# Designing a minibinder against a RelE/ParE family toxin

The target is a type II toxin-antitoxin system RelE/ParE family toxin from Pseudomonadota, or possibly one domain of it.

Target sequence: MKLVWLPAARRTRTALIEYIAKDSLAAALDQLSEIQNQVRNLEDHPEMGRVGRVSNTRELVVARTSFLIIYRIRHKARQIEILRVIHGAQRWPPKK

Starting binder sequence: MDLSKYSFKELVKIFGDESAEEGYEEAMKEAGSKDAYKIFSSLDKEDKELMKKLALLHYLRNN

Predicted structure:
Amino acid sequence: MKLVWLPAARRTRTALIEYIAKDSLAAALDQLSEIQNQVRNLEDHPEMGRVGRVSNTRELVVARTSFLIIYRIRHKARQIEILRVIHGAQRWPPKK
Amino acid sequence: MDLSKYSFKELVKIFGDESAEEGYEEAMKEAGSKDAYKIFSSLDKEDKELMKKLALLHYLRNN
Repeated sequence: MKLVWLPAARRTRTALIEYIAKDSLAAALDQLSEIQNQVRNLEDHPEMGRVGRVSNTRELVVARTSFLIIYRIRHKARQIEILRVIHGAQRWPPKK
Repeated sequence: MDLSKYSFKELVKIFGDESAEEGYEEAMKEAGSKDAYKIFSSLDKEDKELMKKLALLHYLRNN
């Protein structure tokens, strides 16, 4: 299946990388690598993440990081849409 | 002054191409040979500019 990064996922990934880079640029690059490598596995294993807290989503724990990938499977389009990158301690879904 | 609010292009205008290049090279050397260049080369344009900006900011704080 094809991987698609939605705008909100790109923005949240950027914010997390900026936060880490304040302490260590090397750590920011390493964790970006972990995200890219493990999210790529979804192309071949779309259901490897757990069933998400939000209907019609799944959640991938990024091993060796504190990050969680919120994604959904678009079966007809043969796409995996990455919706958000969040820190595991963040509230998800956002409070209303 | 909070330099983090400027774009990479704005920071290059202020501090010059040489500082941007030195910041990038220092960041790649600091990250070591653990696929740092491979990871960077695989980033899209937006993420490349982000990493260059962060490298320049790091360089400026240490020099």

Binding was never measured, and every structure and outcome here is a computational prediction.

## Trial 1

Problem: Ala31, in the binder's second helix, only grazes the target's Ala26 and Leu29. What does the longer, polar side chain of A31Q do?

Solution: Predicted affinity hardly moves, and the starting sequence remains the working design. Gln31 rests against target Leu25 and Ala26 and hydrogen-bonds to the Ala26 backbone. Losses elsewhere, including the salt bridge from binder Asp44 to target Arg10, may cancel these gains.

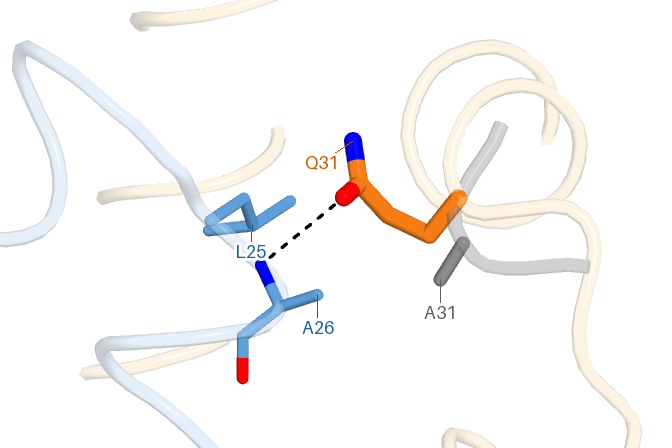
A31Q near target Leu25 and Ala26, with the old binder laid onto the new pose; the old side chain is gray, the new one orange and target residues blue. In every panel, a dashed line is a polar contact in that particular model; the text counts only contacts that most of the models share.

## Trial 2

Problem: In the same binder helix, Met28 brushes target Leu29. How does the shorter, branched side chain of M28V fare?

Solution: The mutation is predicted to be neutral and is not kept. Val28 has no lasting target contact, though new ones appear elsewhere, including a salt bridge from binder Lys53 to target Glu18. Methionine's light touch seems dispensable in this design.

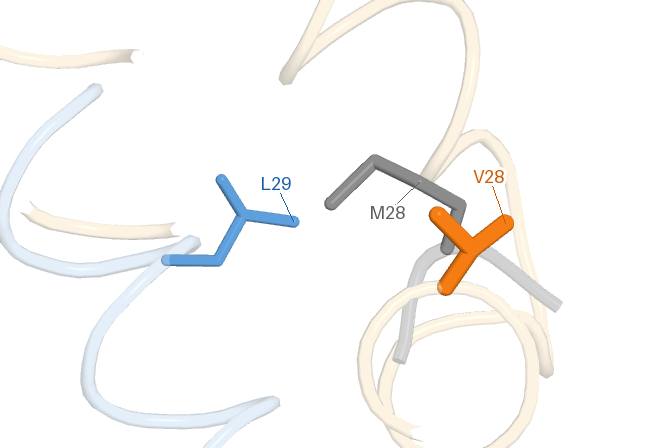
M28V beside target Leu29.

## Trial 3

Problem: Arg61, in the binder's fourth helix, makes no consistent contact with the target. Does R61K matter?

Solution: By the model, binding is about as likely as before, so Arg61 stays. Lysine keeps the positive charge and does not engage the target either, which probably explains the tie.

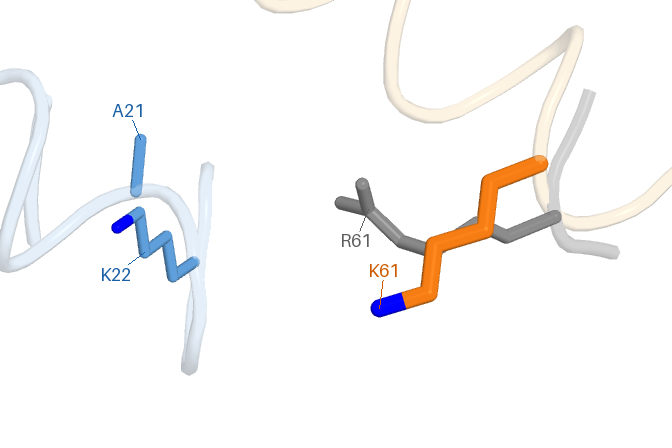
R61K with target Ala21 and Lys22.

## Trial 4

Problem: Leu43, in the loop between the binder's third and fourth helices, lies against target Leu32. What follows from the smaller hydrophobic side chain of L43V?

Solution: Predicted affinity falls, and Leu43 is retained. The model cannot place the variant reliably on the target. Valine may be too short to fill the space that leucine occupies.

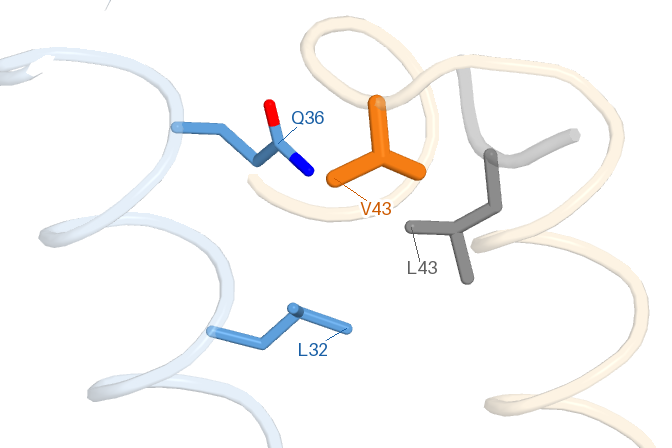
L43V near target Leu32 and Gln36.

## Trial 5

Problem: Ala27, in the binder's second helix, touches target Leu25. What happens when A27M puts a long, flexible side chain there?

Solution: Predicted affinity rises sharply, and A27M enters the working design. Met27 still meets Leu25, plausibly burying more of its hydrophobic surface. Binder Phe40, Asp47 and Met51 gain contacts with target Leu29, Leu32 and Ala28, respectively, while a few others disappear, including the salt bridge to target Arg10. The binder may be settling more closely onto this nonpolar patch.

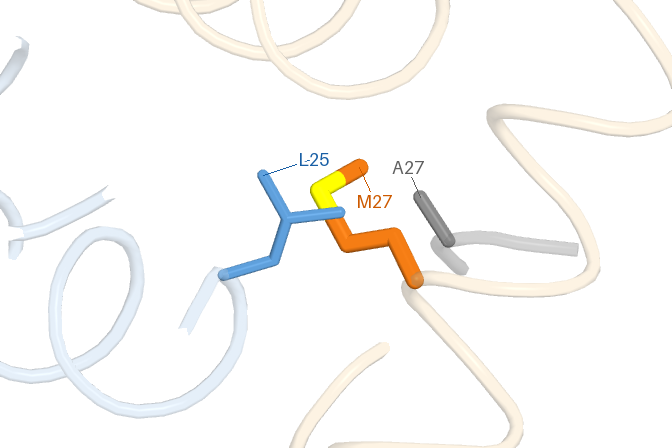
A27M beside target Leu25.

## Trial 6

Problem: Ala36, in the binder's third helix, skims target Leu29, and the backbone of binder loop residue Asp44 hydrogen-bonds to target Gln36. What do A36G and D44S do together?

Solution: The pair is expected to enhance affinity, and both mutations are carried forward. Gly36 and Ser44 make the same contacts as their predecessors, so the contacts do not explain the gain. Neither mutation can be credited alone.

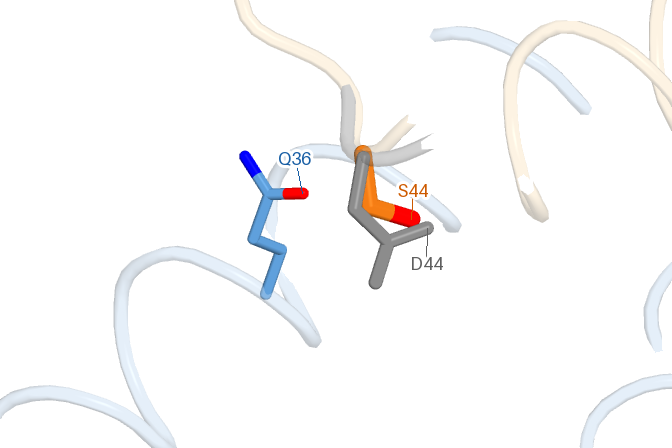
D44S beside target Gln36.

## Trial 7

Problem: Ala55, in the binder's fourth helix, just reaches target Leu25. How does the larger hydrophobic side chain of A55I affect the design?

Solution: It is predicted to be strongly deleterious, and Ala55 stays. Ile55 does press against Leu25, but binder Glu30 loses its hydrogen bond to that residue's backbone. The added bulk may push this part of the target away from the binder's second helix.

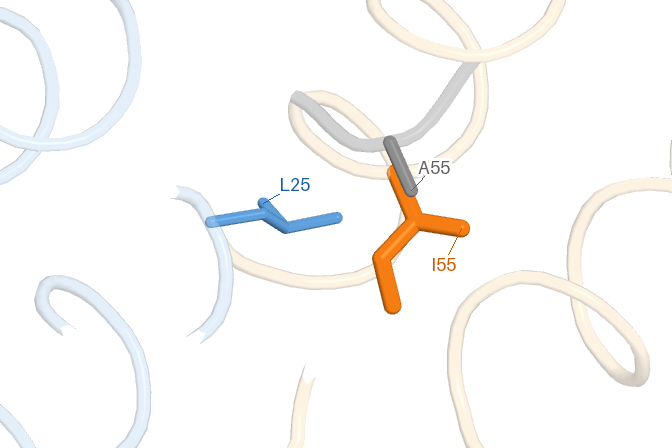
A55I next to target Leu25.

## Trial 8

Problem: Phe40, in the binder's third helix, contacts target Leu29. Asp47, in its fourth, forms a salt bridge with target Arg13 and leans on Leu32. What is the joint effect of F40V and D47N?

Solution: This variant is far less likely to bind, by the model, and is set aside. No dependable bound arrangement emerges. Losing the aromatic ring, the negative charge or both could be responsible, and this trial cannot separate them.

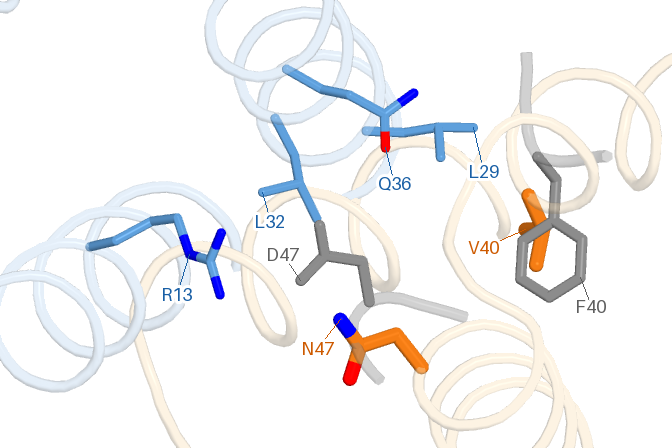
F40V and D47N laid onto the earlier design's pose, with target Arg13, Leu29, Leu32 and Gln36.

## Trial 9

Problem: Met51, in the binder's fourth helix, nestles among target Ala28, Leu29 and Leu32. Does M51L, similar in size but branched, make a difference?

Solution: M51L is expected to reduce affinity and is dropped. Leu51 touches the same residues, but binder Ala31 loses contact with target Ala26. Flexible methionine may adapt to this surface in a way that leucine cannot.

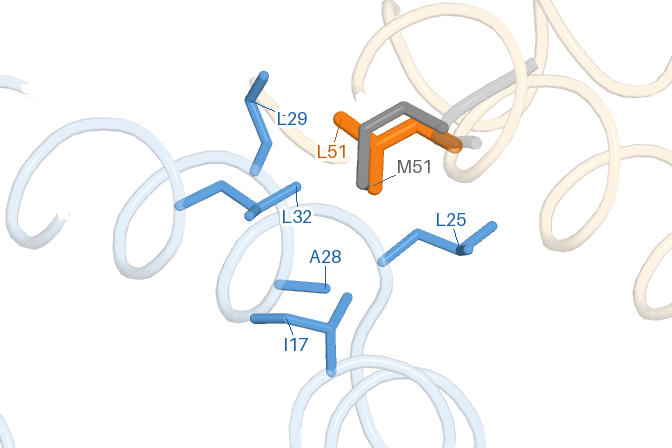
M51L among target Ile17, Leu25, Ala28, Leu29 and Leu32.

## Trial 10

Problem: Binder loop residue Leu43 now rests on target Leu32 and Ser33. What comes of making it small and polar with L43S?

Solution: Predicted affinity falls steeply, so leucine stays. The binder's position on the target becomes uncertain, as it does with valine. Together, the two substitutions suggest that this site needs leucine's hydrophobic bulk, either to meet the target or to support the loop.

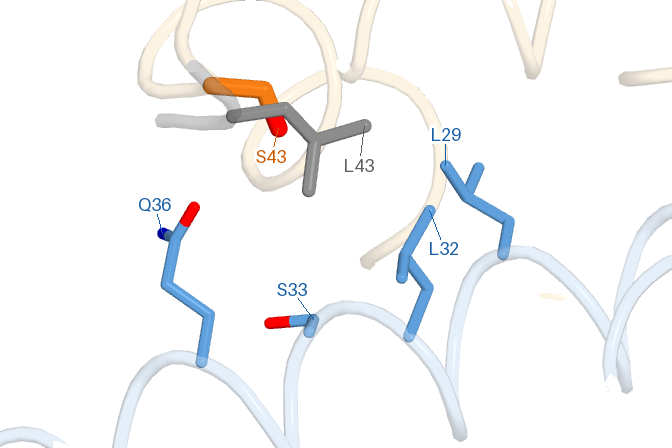
L43S laid onto the earlier design's pose, with target Leu29, Leu32, Ser33 and Gln36.

## Trial 11

Problem: Binder Asp47 pairs with target Arg13 and touches Leu32. What if D47E keeps the charge and lengthens the side chain by one carbon?

Solution: The mutation is predicted to diminish binding greatly and is not adopted. The model finds no convincing complex. One possibility is that the longer side chain cannot fit its charged end into the space beside Leu32.

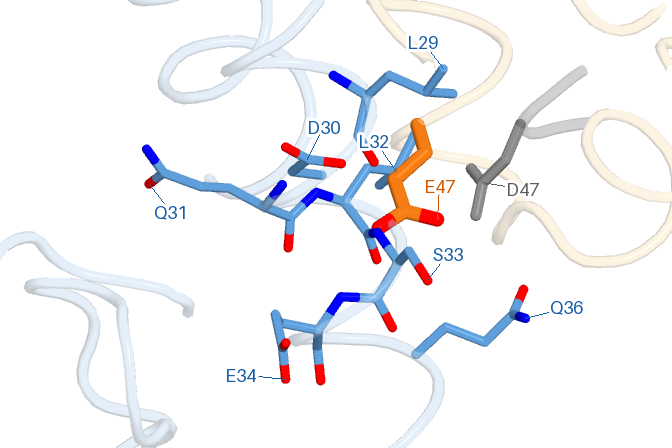
D47E laid onto the earlier design's pose, with target residues including Leu29, Leu32, Ser33 and Gln36.

## Trial 12

Problem: Binder Ser44 hydrogen-bonds through its backbone to target Gln36, and binder Ala55 lightly touches target Leu25. How do S44T and A55I, both introducing branched side chains, behave together?

Solution: The combination is predicted to be highly deleterious, and the working design is unchanged. Its contacts cannot be read with confidence. A55I alone carries a large predicted penalty in this same design and may account for the result, leaving the effect of S44T unknown.

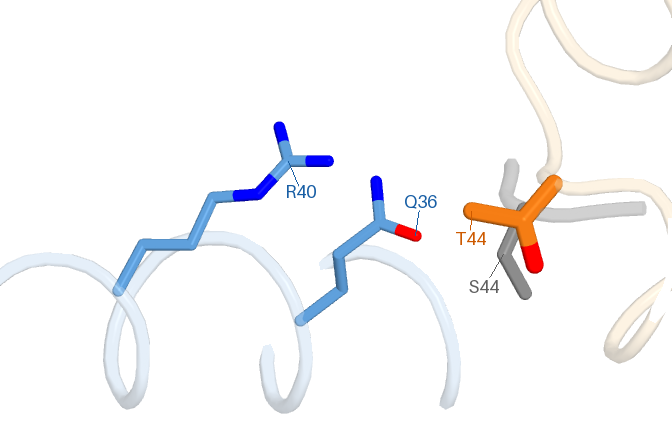
S44T laid onto the earlier design's pose, with target Gln36 and Arg40.

## Trial 13

Problem: Leu54, in the binder's fourth helix, lies across target Ile17, Glu18 and Ala21. What does trimming it with L54A do?

Solution: Predicted affinity holds roughly steady, and Leu54 remains. Ala54 only brushes target Ala21 and Leu25. However, binder Glu30 and Ala55 settle against Leu25, and binder Lys53 forms a salt bridge with target Glu18, which may make up for the lost packing.

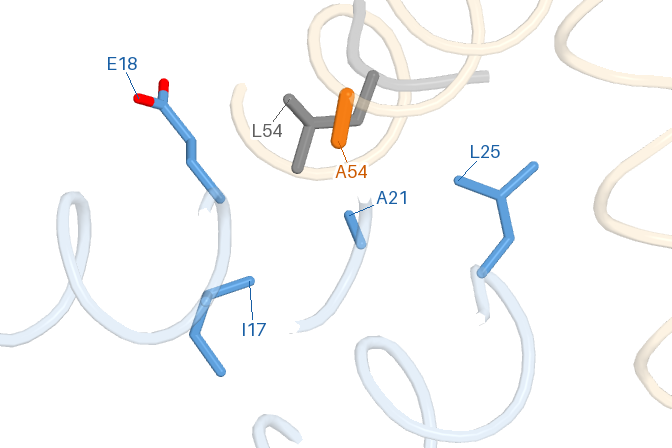
L54A with target Ile17, Glu18, Ala21 and Leu25.

## Trial 14

Problem: Binder Asp47 still has its salt bridge to target Arg13 and its contact with Leu32. What does D47N do alone, removing the charge at nearly constant size?

Solution: D47N is predicted to boost binding greatly and joins the working design. Asn47 gives up the salt bridge, stays against Leu32 and hydrogen-bonds to target Gln36. Binder Glu30 gains packing against target Leu25, while binder Leu43 leaves Leu32.

A short, neutral amide may suit the edge of this hydrophobic patch better than either aspartate or glutamate, whose charges are costly to bury. The result also points to F40V as the source of the loss in trial 8, at least alongside Asn47.

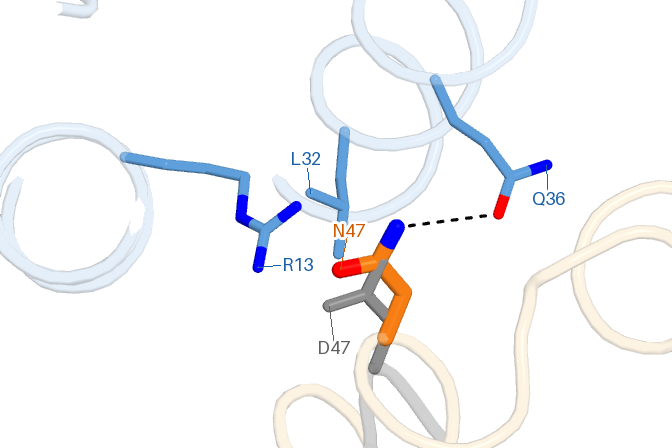
D47N with target Arg13, Leu32 and Gln36.

## Trial 15

Problem: Binder Met28 still makes only glancing contact with target Leu29. What does M28V do in the current working design?

Solution: This time predicted affinity falls a long way, and Met28 is kept. Val28 again makes no lasting target contact, but now binder Glu30 loses its packing against target Leu25 and its hydrogen bonds to the Leu25 and Ala26 backbone. Met28 may help position the second helix for these contacts. The starting design lacks them, which could explain the neutral result in trial 2.

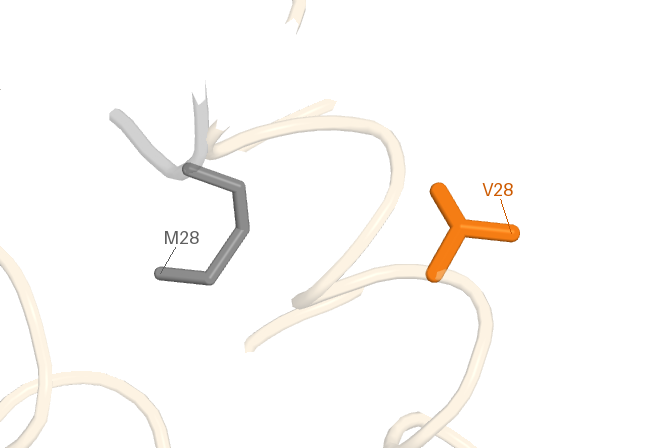
M28V, with the old binder laid onto the new pose and no target residue close enough to draw.

## Trial 16

Problem: Ser42, in the binder's third helix, makes a backbone hydrogen bond to target Gln36, while binder Ala55 grazes target Leu25. What happens when S42Y and A55W place aromatic rings at both sites?

Solution: The pair is expected to reduce affinity severely, and neither mutation is kept. The model settles on no clear binding arrangement. Crowding by tryptophan would agree with the A55I result, but tyrosine could also contribute.

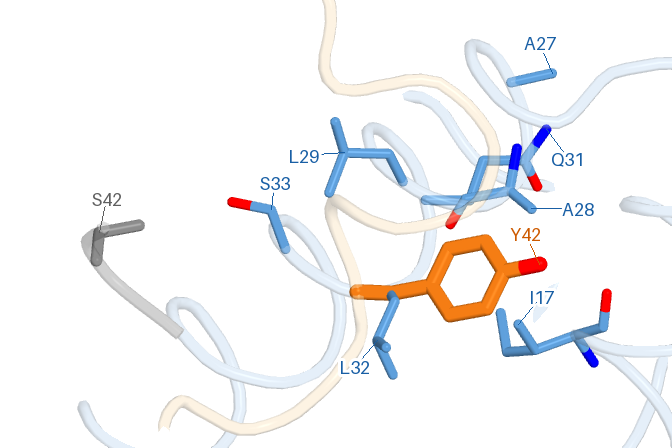
S42Y laid onto the earlier design's pose, with target residues including Ile17, Leu29, Leu32 and Ser33.

## Trial 17

Problem: Binder Ser42 bonds to target Gln36 through its backbone. What is the effect of S42A, which removes only the side-chain hydroxyl?

Solution: By the model, the variant is much less likely to bind, so Ser42 stays. No trustworthy placement is found, and a backbone contact alone does not explain the loss. The hydroxyl may help shape the neighboring loop, a role that neither alanine nor the much larger tyrosine would be likely to fill.

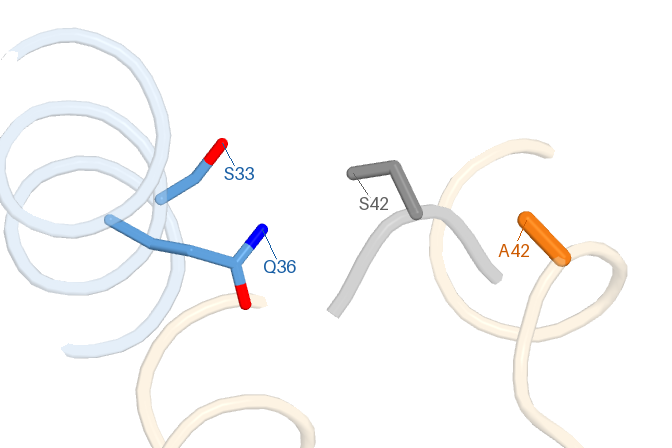
S42A laid onto the earlier design's pose, with target Ser33 and Gln36.

## The final design

The best design is the one from trial 14, carrying A27M, A36G, D44S and D47N. Its predicted affinity is far above that of the starting binder, and its interface is modelled with confidence.

Final binder sequence: MDLSKYSFKELVKIFGDESAEEGYEEMMKEAGSKDGYKIFSSLSKENKELMKKLALLHYLRNN

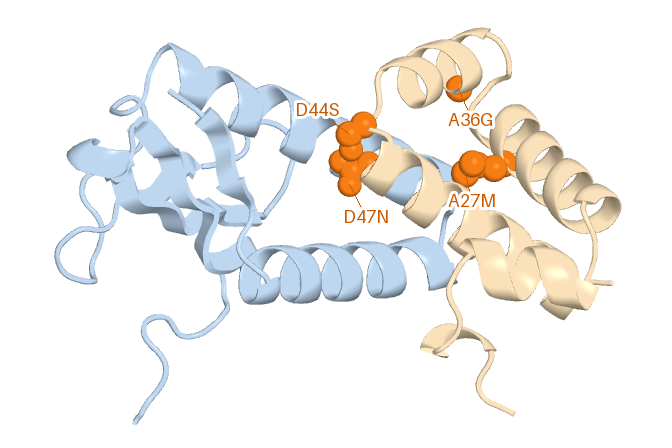
The final complex, with the target pale blue, the binder pale orange and the side chains that differ from the start as orange spheres.

## What this target wants from a binder

The predictions favor hydrophobic coverage of target Leu25, Ala28, Leu29 and Leu32. On the binder, flexible methionine is preferred over alanine at position 27 and over leucine at 51, while Ile39 and Phe40 cover target Leu29. Binder Leu50 and Leu54 extend the interface along the target helix bearing Ile17, though position 54 tolerates alanine.

Around this patch, the model favors well-fitted polar contacts. Binder Glu30 hydrogen-bonds to the backbone of target Leu25 and Ala26, and binder Glu46 forms salt bridges with target Arg10 and Arg13, although neither position is varied here. Target Gln36 is held by binder Asn47 and the backbones of Ser42 and Ser44. Of the binder residues tried, neutral asparagine does best at 47, serine at 42 and leucine at 43. Gly36 and Ser44 are supported only as a pair.

The predictions argue against bulk at binder position 55, an acidic side chain at 47 and smaller side chains at 40, 42 or 43. They also favor keeping Met28, which scarcely meets the target but appears to matter once the interface around it has changed.